# Designing a nanobody against ribonuclease P protein

The target is the ribonuclease P protein component from Chloroflexota.

Target sequence: MKKELRIRKPLDFSHVYTNGRSWVNGLLVLKALHVDNSHESRFGFTVARRTGNTVVRNTVKRRLRESVRHTLVKDGWDMIFVARQKAAVVSYQELRDAVQSILSKANLLTIDRQEKT

Starting nanobody, numbered sequentially along the chain: QVQLQESGGGLVQAGGSLRLSCAASGGDTVLLANGWFRQAPGKEREFVAASDLLFDTTYYADSVRGRFTISRDNAKNTVYLEMNSLKPEDTAVYYCAANDIFRGNVVSRSDYPFWGQGTQVTVSS

In silico complex, binder last:
């Protein structure tokens, strides 16, 4: 199981937002910036204050982290998942499927190692 | 870099209608918010309307509510402002704005790093 690494510095978040590419699906926006093939990918999770109270927002963040922790992704990227409002009212499985789908759309999944070989 | 290009401005009589367009180009980024602002001669640039992708919500200044409608066509990466029941007081340069970073205050000019060059709307009496 891959260890989740977090983007921590405000400047690193800003670099991804400013210079990264982005994708969207019904539940999420993904912002991702290629950094260096030699480092492990790092993750950020954003849930806007308007999404709900602290409990709601923390629940969404926790579910996003869990979904990403169990997902095999390419190395070398800084990735920020931004929750859209609907992400707060769907099931965990729906959220996990959205994480898989947006990463597939971005071509950031580790391709076919678990599914085909 | 995101680049924004307005079109659709012009001269129209009071009570008339006009549709402004704002086409975005220059990147692989998803715009999270789109805004329209306007500036009349001698006045500060003021908020008109905004659309927020994260909340699927639109916002309007009180002076235009019920008369103006913001919409977007994600396939064309274009935002529109439908202006109906136009008044001479609506005469201004209209600017489109966009952001690709959530900042949480789509009615504020400071929320927007990207701006168009503006299009003149003149409403005659």
């Amino acid at each position: 199981m891959k260890k989740e690494l977090r983007i921590r510095k405000p400047l690193d978040f800003s670099h991804v937002y400013t210079n990264g590419r982005s994708w969207v699906n019904g539940l999420l926006v993904l912002k991702a910036l290629h950094v260096d093939n030699s480092h492990e990918s790092r993750f950020g999770f954003t849930v806007a204050r308007r999404t709900g109270n602290t409990v709601v927002r923390n629940t969404v963040k926790r579910r996003l982290r869990e979904s990403v922790r169990h997902t095999l992704v390419k190395d070398g990227w800084d990735m920020i998942f931004v929750a859209r409002q609907k992400a707060a009212v769907v099931s965990y499985q729906e959220l996990r499927d959205a994480v898989q789908s947006i990463l597939s759309k971005a071509n950031l999944l580790t391709i076919d190692r678990q599914e085909k070989t | 870099q995101v680049q924004l290009q307005e079109s659709g401005g012009g001269l129209v009589q009071a009570g008339g209608s006009l549709r402004l367009s704002c086409a975005a180009s220059g990147g692989d980024t998803v715009l999270l918010a789109n805004g329209w602002f306007r500036q009349a001669p001698g006045k500060e640039r003021e908020f008109v309307a905004a659309s927020d992708l994260l909340f699927d919500t639109t916002y309007y200044a009180d002076s235009v509510r019920g008369r103006f409608t913001i919409s977007r066509d994600n396939a064309k990466n274009t935002v529109y402002l439908e202006m109906n029941s136009l008044k001479p007081e609506d005469t201004a340069v209209y600017y489109c704005a966009a952001n690709d970073i959530f900042r949480g205050n789509v009615v504020s000019r400071s929320d927007y790093p990207f701006w168009g060059q503006g299009t003149q709307v003149t409403v005659s009496s």

All structures and binding outcomes here are computational predictions, and none comes from an assay.

## T29S

T29S is predicted to destabilize the complex. Binder Thr29, in CDR1, hydrogen-bonds to Ser22 and Lys31 in the target's strands, whereas the variant cannot be placed reliably. Serine keeps the hydroxyl, so these contacts do not explain the loss. The starting design remains the parent sequence.

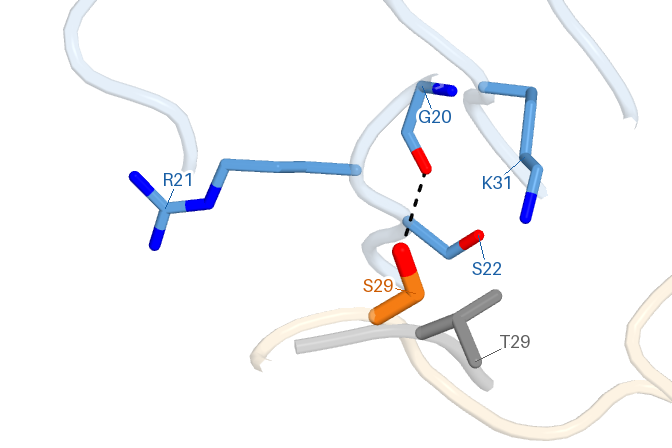
T29S near target Gly20, Arg21, Ser22 and Lys31, with the old side chain gray, the new one orange and target residues blue. Dashes in these pictures mark polar contacts in a single prediction; the text goes by what most predictions agree on, which may be fewer bonds.

## T29P, L53A and D100E

With T29P, L53A and D100E, predicted binding deteriorates. In the parent sequence, Leu53 (CDR2) lies against target Arg84 and makes a backbone hydrogen bond to it, while Asp100 (CDR3) forms a salt bridge with target Lys31. Proline removes the hydroxyl at 29, alanine shortens 53 and glutamate extends the acid. The variant's pose is uncertain, and it is dropped.

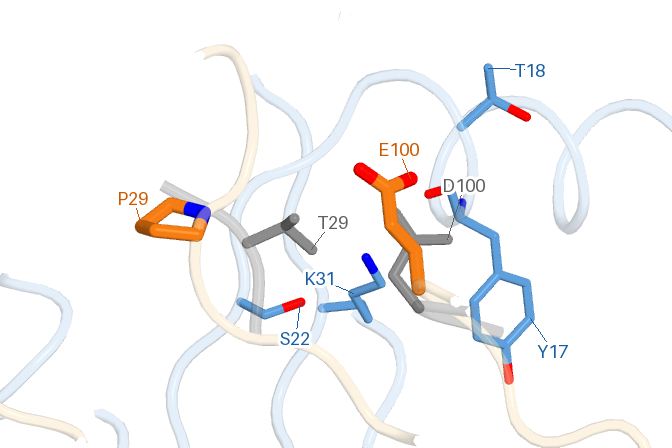
D100E and T29P near target Tyr17, Thr18, Ser22 and Lys31.

## D28Q, V30S and F102L

Once D28Q, V30S and F102L are introduced, the nanobody becomes a weaker binder in the model. Its Asp28 originally touches target Arg21, Val30 covers Ser22, Trp23 and Val24, and Phe102 meets Ala48. Lost charge or nonpolar surface could matter, but no dependable pose emerges. The parent sequence stays.

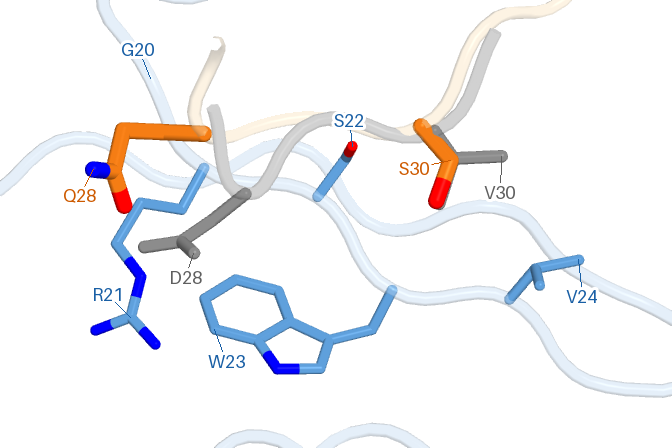
V30S and D28Q overlaid on the parent pose, near target Arg21, Ser22, Trp23 and Val24.

## D28S, V30I and L54F

Predicted affinity following D28S, V30I and L54F turns out lower. Binder Leu54 rests against target Val82, and its backbone hydrogen-bonds to that of Gln85. Phenylalanine may crowd this spot, although the pose is unresolved and the two CDR1 changes could also contribute. None is retained.

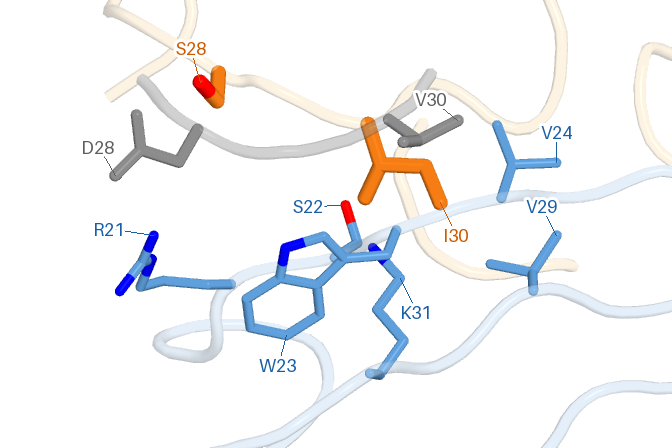
V30I and D28S overlaid on the parent pose, near target Arg21, Ser22, Val24 and Lys31.

## D52N

Variant D52N is predicted to be affinity-lowering. Binder Asp52 only grazes target Arg50, and the variant has no settled placement. Asparagine has a similar shape but no charge, so attraction to this basic region may be lost. Asp52 stays.

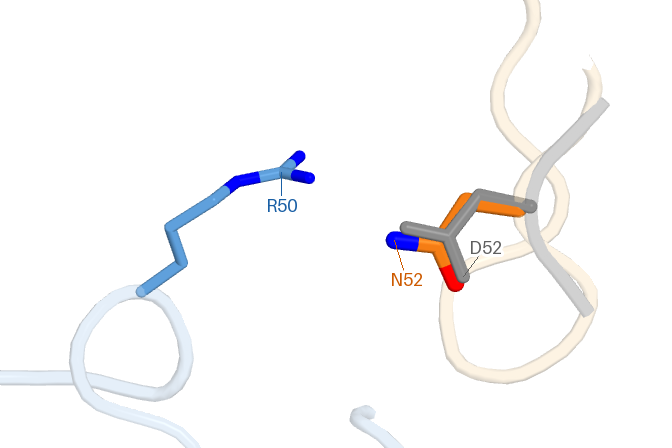
D52N overlaid on the parent pose, beside target Arg50.

## T29A, V30A and L53W

T29A, V30A and L53W are expected to leave the nanobody binding less tightly. The alanines remove a hydroxyl and nonpolar surface facing target Ser22, while tryptophan adds bulk near target Arg84. With no trustworthy pose, the cause stays open, and the variant is discarded.

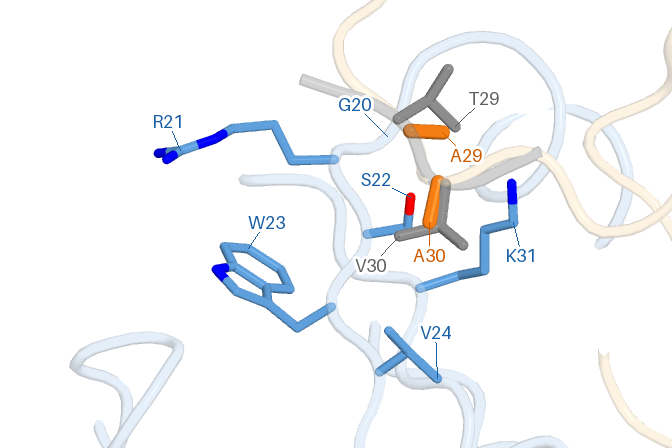
V30A and T29A overlaid on the parent pose, near target Ser22, Trp23, Val24 and Lys31.

## V30I, F55M and D100Y

Together, V30I, F55M and D100Y are predicted to stabilize the complex. Ile30 keeps valine's contacts and adds a backbone hydrogen bond to target Lys31. Flexible Met55 still meets target Arg50 and Gln85, but exchanges Ala48 for Thr51. Tyr100 gives up aspartate's bonds to Lys31 and lies against Thr18 in a target helix.

The salt bridge from binder Asp56 to target Arg84 also disappears, so better surface fit may outweigh two lost charge pairs. No single change can be credited, and all three enter the parent sequence.

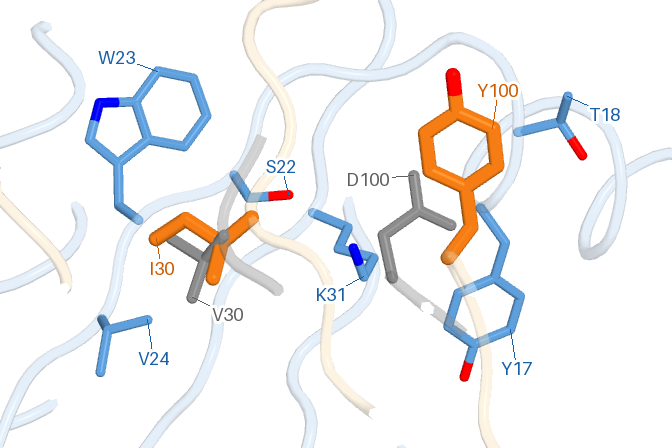
V30I and D100Y near target Tyr17, Thr18, Ser22, Val24 and Lys31.

## I30E, L32M and L53Y

With I30E, L32M and L53Y, predicted binding deteriorates sharply. Binder Ile30 covers target Ser22 through Val24, and Leu32 touches target Val29 and Lys31. Burying a glutamate here could be costly, as could the larger ring at 53, but the variant's position is uncertain. It is set aside.

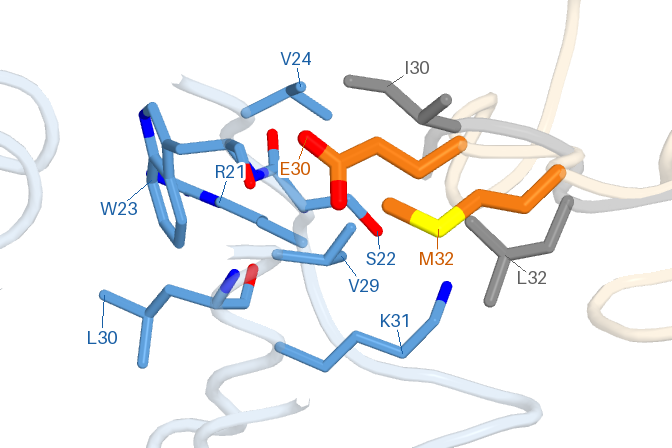
I30E and L32M overlaid on the parent pose, near target Ser22, Val24, Val29 and Lys31.

## G104D

Once G104D is introduced, the nanobody becomes a tighter binder in the model. Gly104, in CDR3, has no lasting target contact, whereas aspartate lies against target Arg49 and forms a salt bridge with it. This charge pair plausibly outweighs the lost hydrogen bond from binder Tyr59 to target Arg50. Asp104 is carried forward.

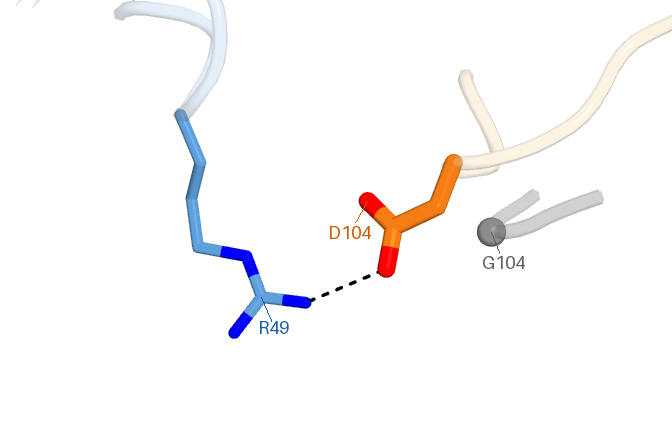
G104D beside target Arg49.

## L54Y, F102S and D104Y

Predicted affinity following L54Y, F102S and D104Y turns out much lower. The changes put a large ring by target Val82, remove one from Ala48 and take away the acid paired with Arg49. Any could contribute, and no reliable pose distinguishes them. The parent sequence stands.

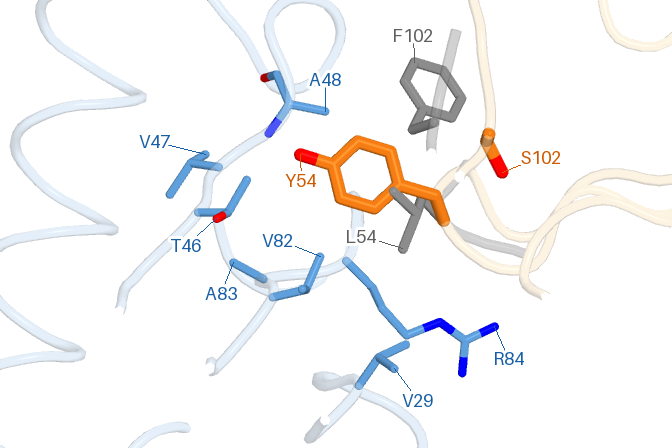
L54Y and F102S near target Thr46, Ala48, Val82 and Arg84.

## L32I, L53S and D56Q

The variant with L32I, L53S and D56Q is predicted to be strongly affinity-lowering. Isoleucine shifts the branch facing target Val29 and Lys31. Near target Arg84, serine removes leucine's nonpolar surface and glutamine neutralizes a lightly contacting aspartate. The pose is too uncertain to separate these effects, and nothing is kept.

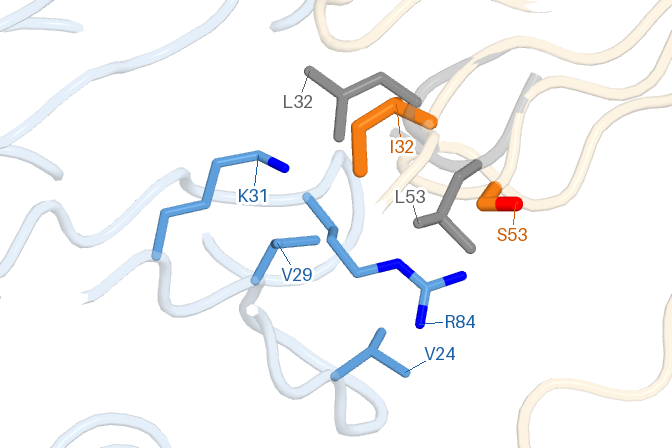
L53S and L32I overlaid on the parent pose, near target Val24, Val29, Lys31 and Arg84.

## D28V, D56Y and D104E

D28V, D56Y and D104E are expected to leave the nanobody binding far less tightly. In the parent sequence, Asp28 now hydrogen-bonds to target Ser22 and forms a salt bridge with Lys31, neither possible for a valine side chain. Tyr56 removes another acid, and Glu104 lengthens the partner of target Arg49. Disrupted charge pairing is plausible, though the pose is unresolved. The variant is dropped.

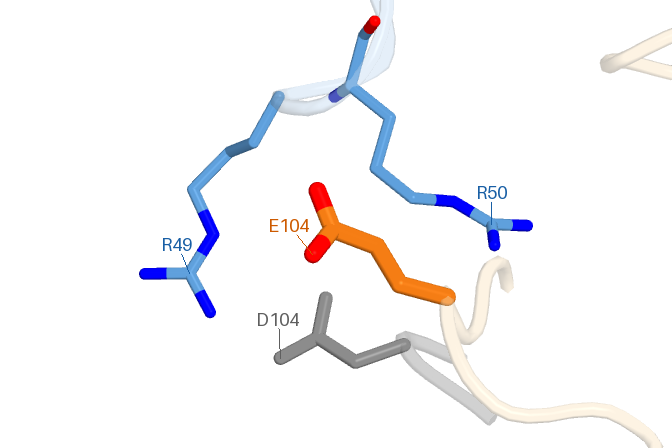
D104E overlaid on the parent pose, beside target Arg49 and Arg50.

## F102W

F102W leaves the predicted stability of the complex about unchanged. Tryptophan meets target Ala48 as phenylalanine does, and binder Tyr59 regains its hydrogen bond to target Arg50. The extra ring area apparently offers little, and Phe102 stays.

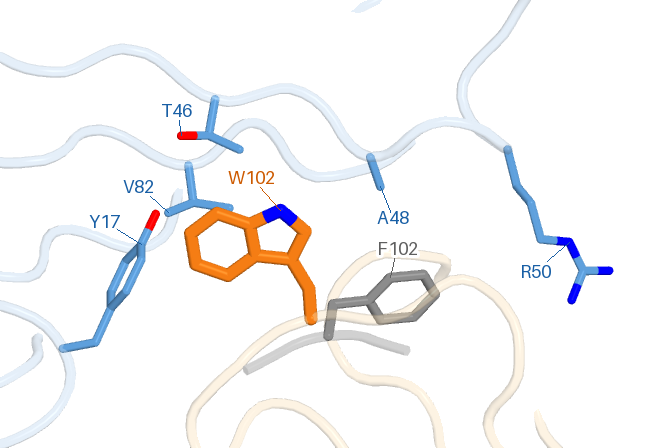
F102W near target Tyr17, Thr46, Ala48, Arg50 and Val82.

## D56H

With D56H, predicted binding deteriorates sharply. Binder Asp56 only brushes target Arg84 in the parent sequence, and the variant cannot be positioned with confidence. So light a contact hardly explains the loss, although longer-range attraction to the basic surface might. The aspartate is kept.

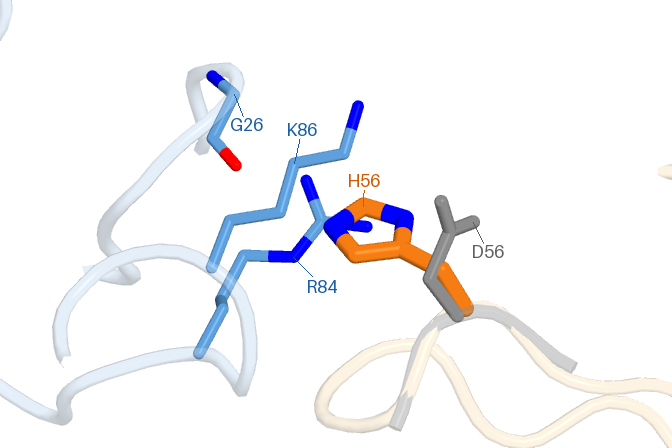
D56H overlaid on the parent pose, near target Gly26, Arg84 and Lys86.

## I101Y

Once I101Y is introduced, the nanobody is predicted to bind about as tightly as before. Both side chains lie against target Tyr17, and the bond from binder Tyr59 to target Arg50 again returns. Either an aliphatic or an aromatic surface seems to serve. Ile101 remains.

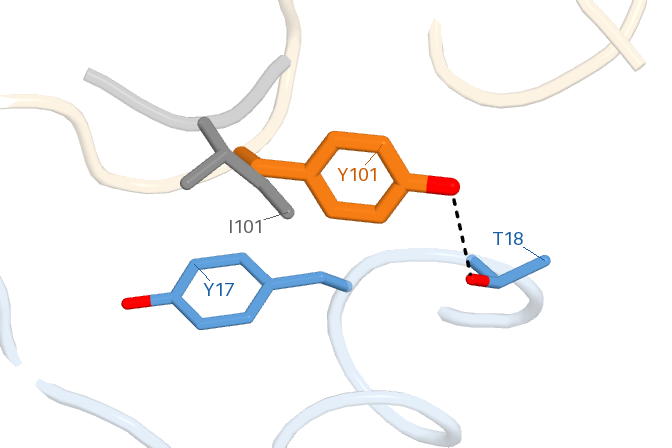
I101Y beside target Tyr17 and Thr18.

## L54V

Predicted affinity following L54V turns out higher. Valine preserves the contact with target Val82 and the backbone hydrogen bond to Gln85, while binder Tyr59 recovers its bond to target Arg50. That recovery also accompanies F102W and I101Y without benefit, so it is an incomplete explanation. A shorter side chain may simply fit better. Val54 joins the parent sequence.

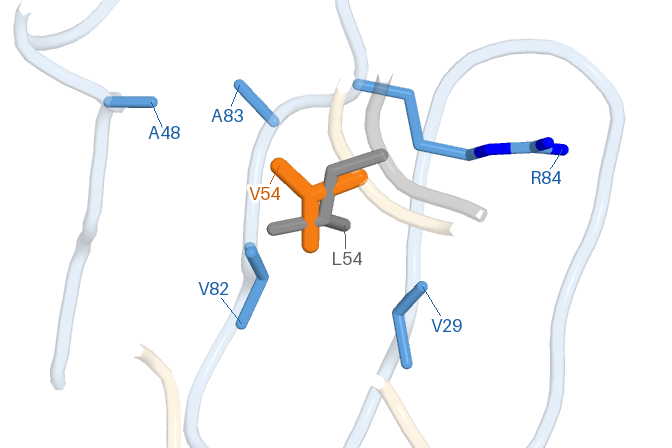
L54V near target Val29, Ala48, Val82, Ala83 and Arg84.

## T29E, L53G and V54D

The variant with T29E, L53G and V54D is predicted to be strongly affinity-lowering. It replaces the hydroxyl bonded to target Ser22 and Lys31, removes the side chain against Arg84 and puts a charge beside nonpolar Val82. Each could be costly, but no credible pose shows which. It is discarded.

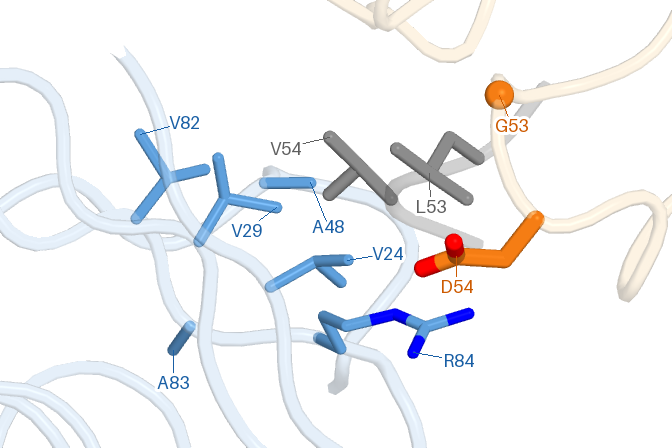
V54D and L53G overlaid on the parent pose, near target Val24, Val29, Val82 and Arg84.

## T29S, F102P and V107D

T29S, F102P and V107D are expected to leave the nanobody binding more tightly. Ser29 keeps the hydrogen bonds to target Ser22 and Lys31 and adds others to the backbone of Tyr17 and Gly20. Phe102 touches target Tyr17, Thr46 and Ala48 in the parent sequence, whereas Pro102 meets Tyr17 and Val82 and may stiffen CDR3. Position 107 makes no persistent contact with either side chain.

Binder Met55 and Tyr59 gain contact with target Thr51 and Arg50, respectively, while Ile30 leaves Trp23 and Val24, and Leu53 no longer lies against Arg84. Since T29S alone lowers predicted affinity in the starting design, its effect seems to depend on context. All three changes are kept, with none individually credited.

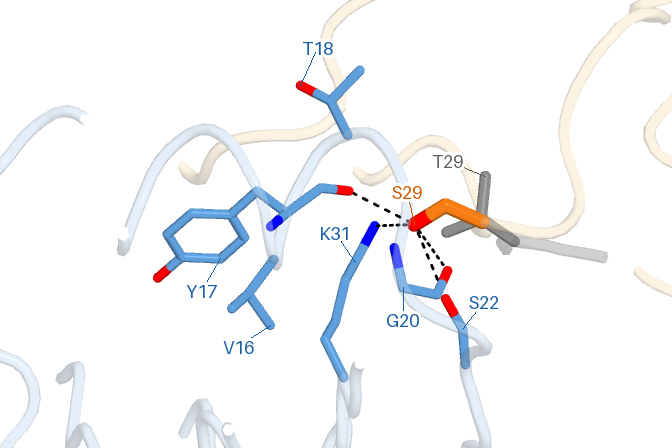
T29S near target Val16, Tyr17, Thr18, Gly20, Ser22 and Lys31.

## What this target wants from a binder

The best design overall carries T29S, V30I, L54V, F55M, D100Y, F102P, G104D and V107D. Its modelled interface is confident, and it is predicted to bind far better than the start.

Final sequence: QVQLQESGGGLVQAGGSLRLSCAASGGDSILLANGWFRQAPGKEREFVAASDLVMDTTYYADSVRGRFTISRDNAKNTVYLEMNSLKPEDTAVYYCAANYIPRDNVDSRSDYPFWGQGTQVTVSS

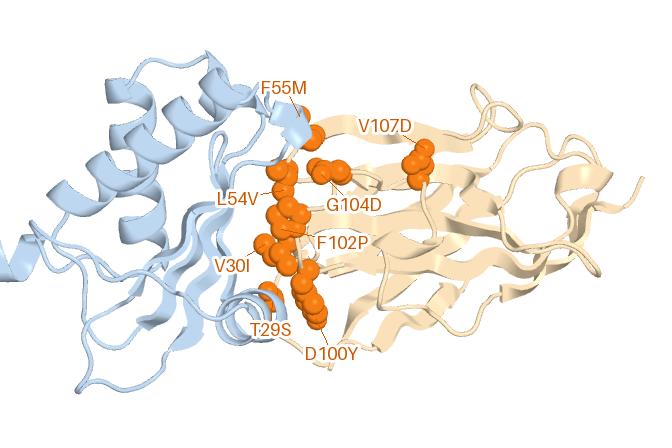
The final complex, with the target pale blue, the binder pale orange and side chains that differ from the start as orange spheres.

In CDR1, the predictions favor a small hydroxyl at 29 for target Ser22 and Lys31, with nonpolar Ile30 and Leu32 against the target's strands. In CDR2, they favor compact Val54 against target Val82 and Gln85, Leu53 with its backbone bonded to Arg84, and Met55 and Tyr59 around Arg50. In CDR3, Tyr100, Ile101 and Pro102 supply nonpolar and ring surfaces around target Tyr17.

Single changes support aspartates at 52, 56 and 104, near the target's arginines. In the final model, Asp56 forms a salt bridge with target Arg84, while Asp104 lies against Arg49 and makes a backbone hydrogen bond to Arg50.

The predictions argue against neutralizing Asp52 or Asp56, and larger aromatics at 101 or 102 bring no evident gain. Rings at 53 or 54 and acids at 29, 30 or 54 also look best avoided, although that evidence comes only from combined changes.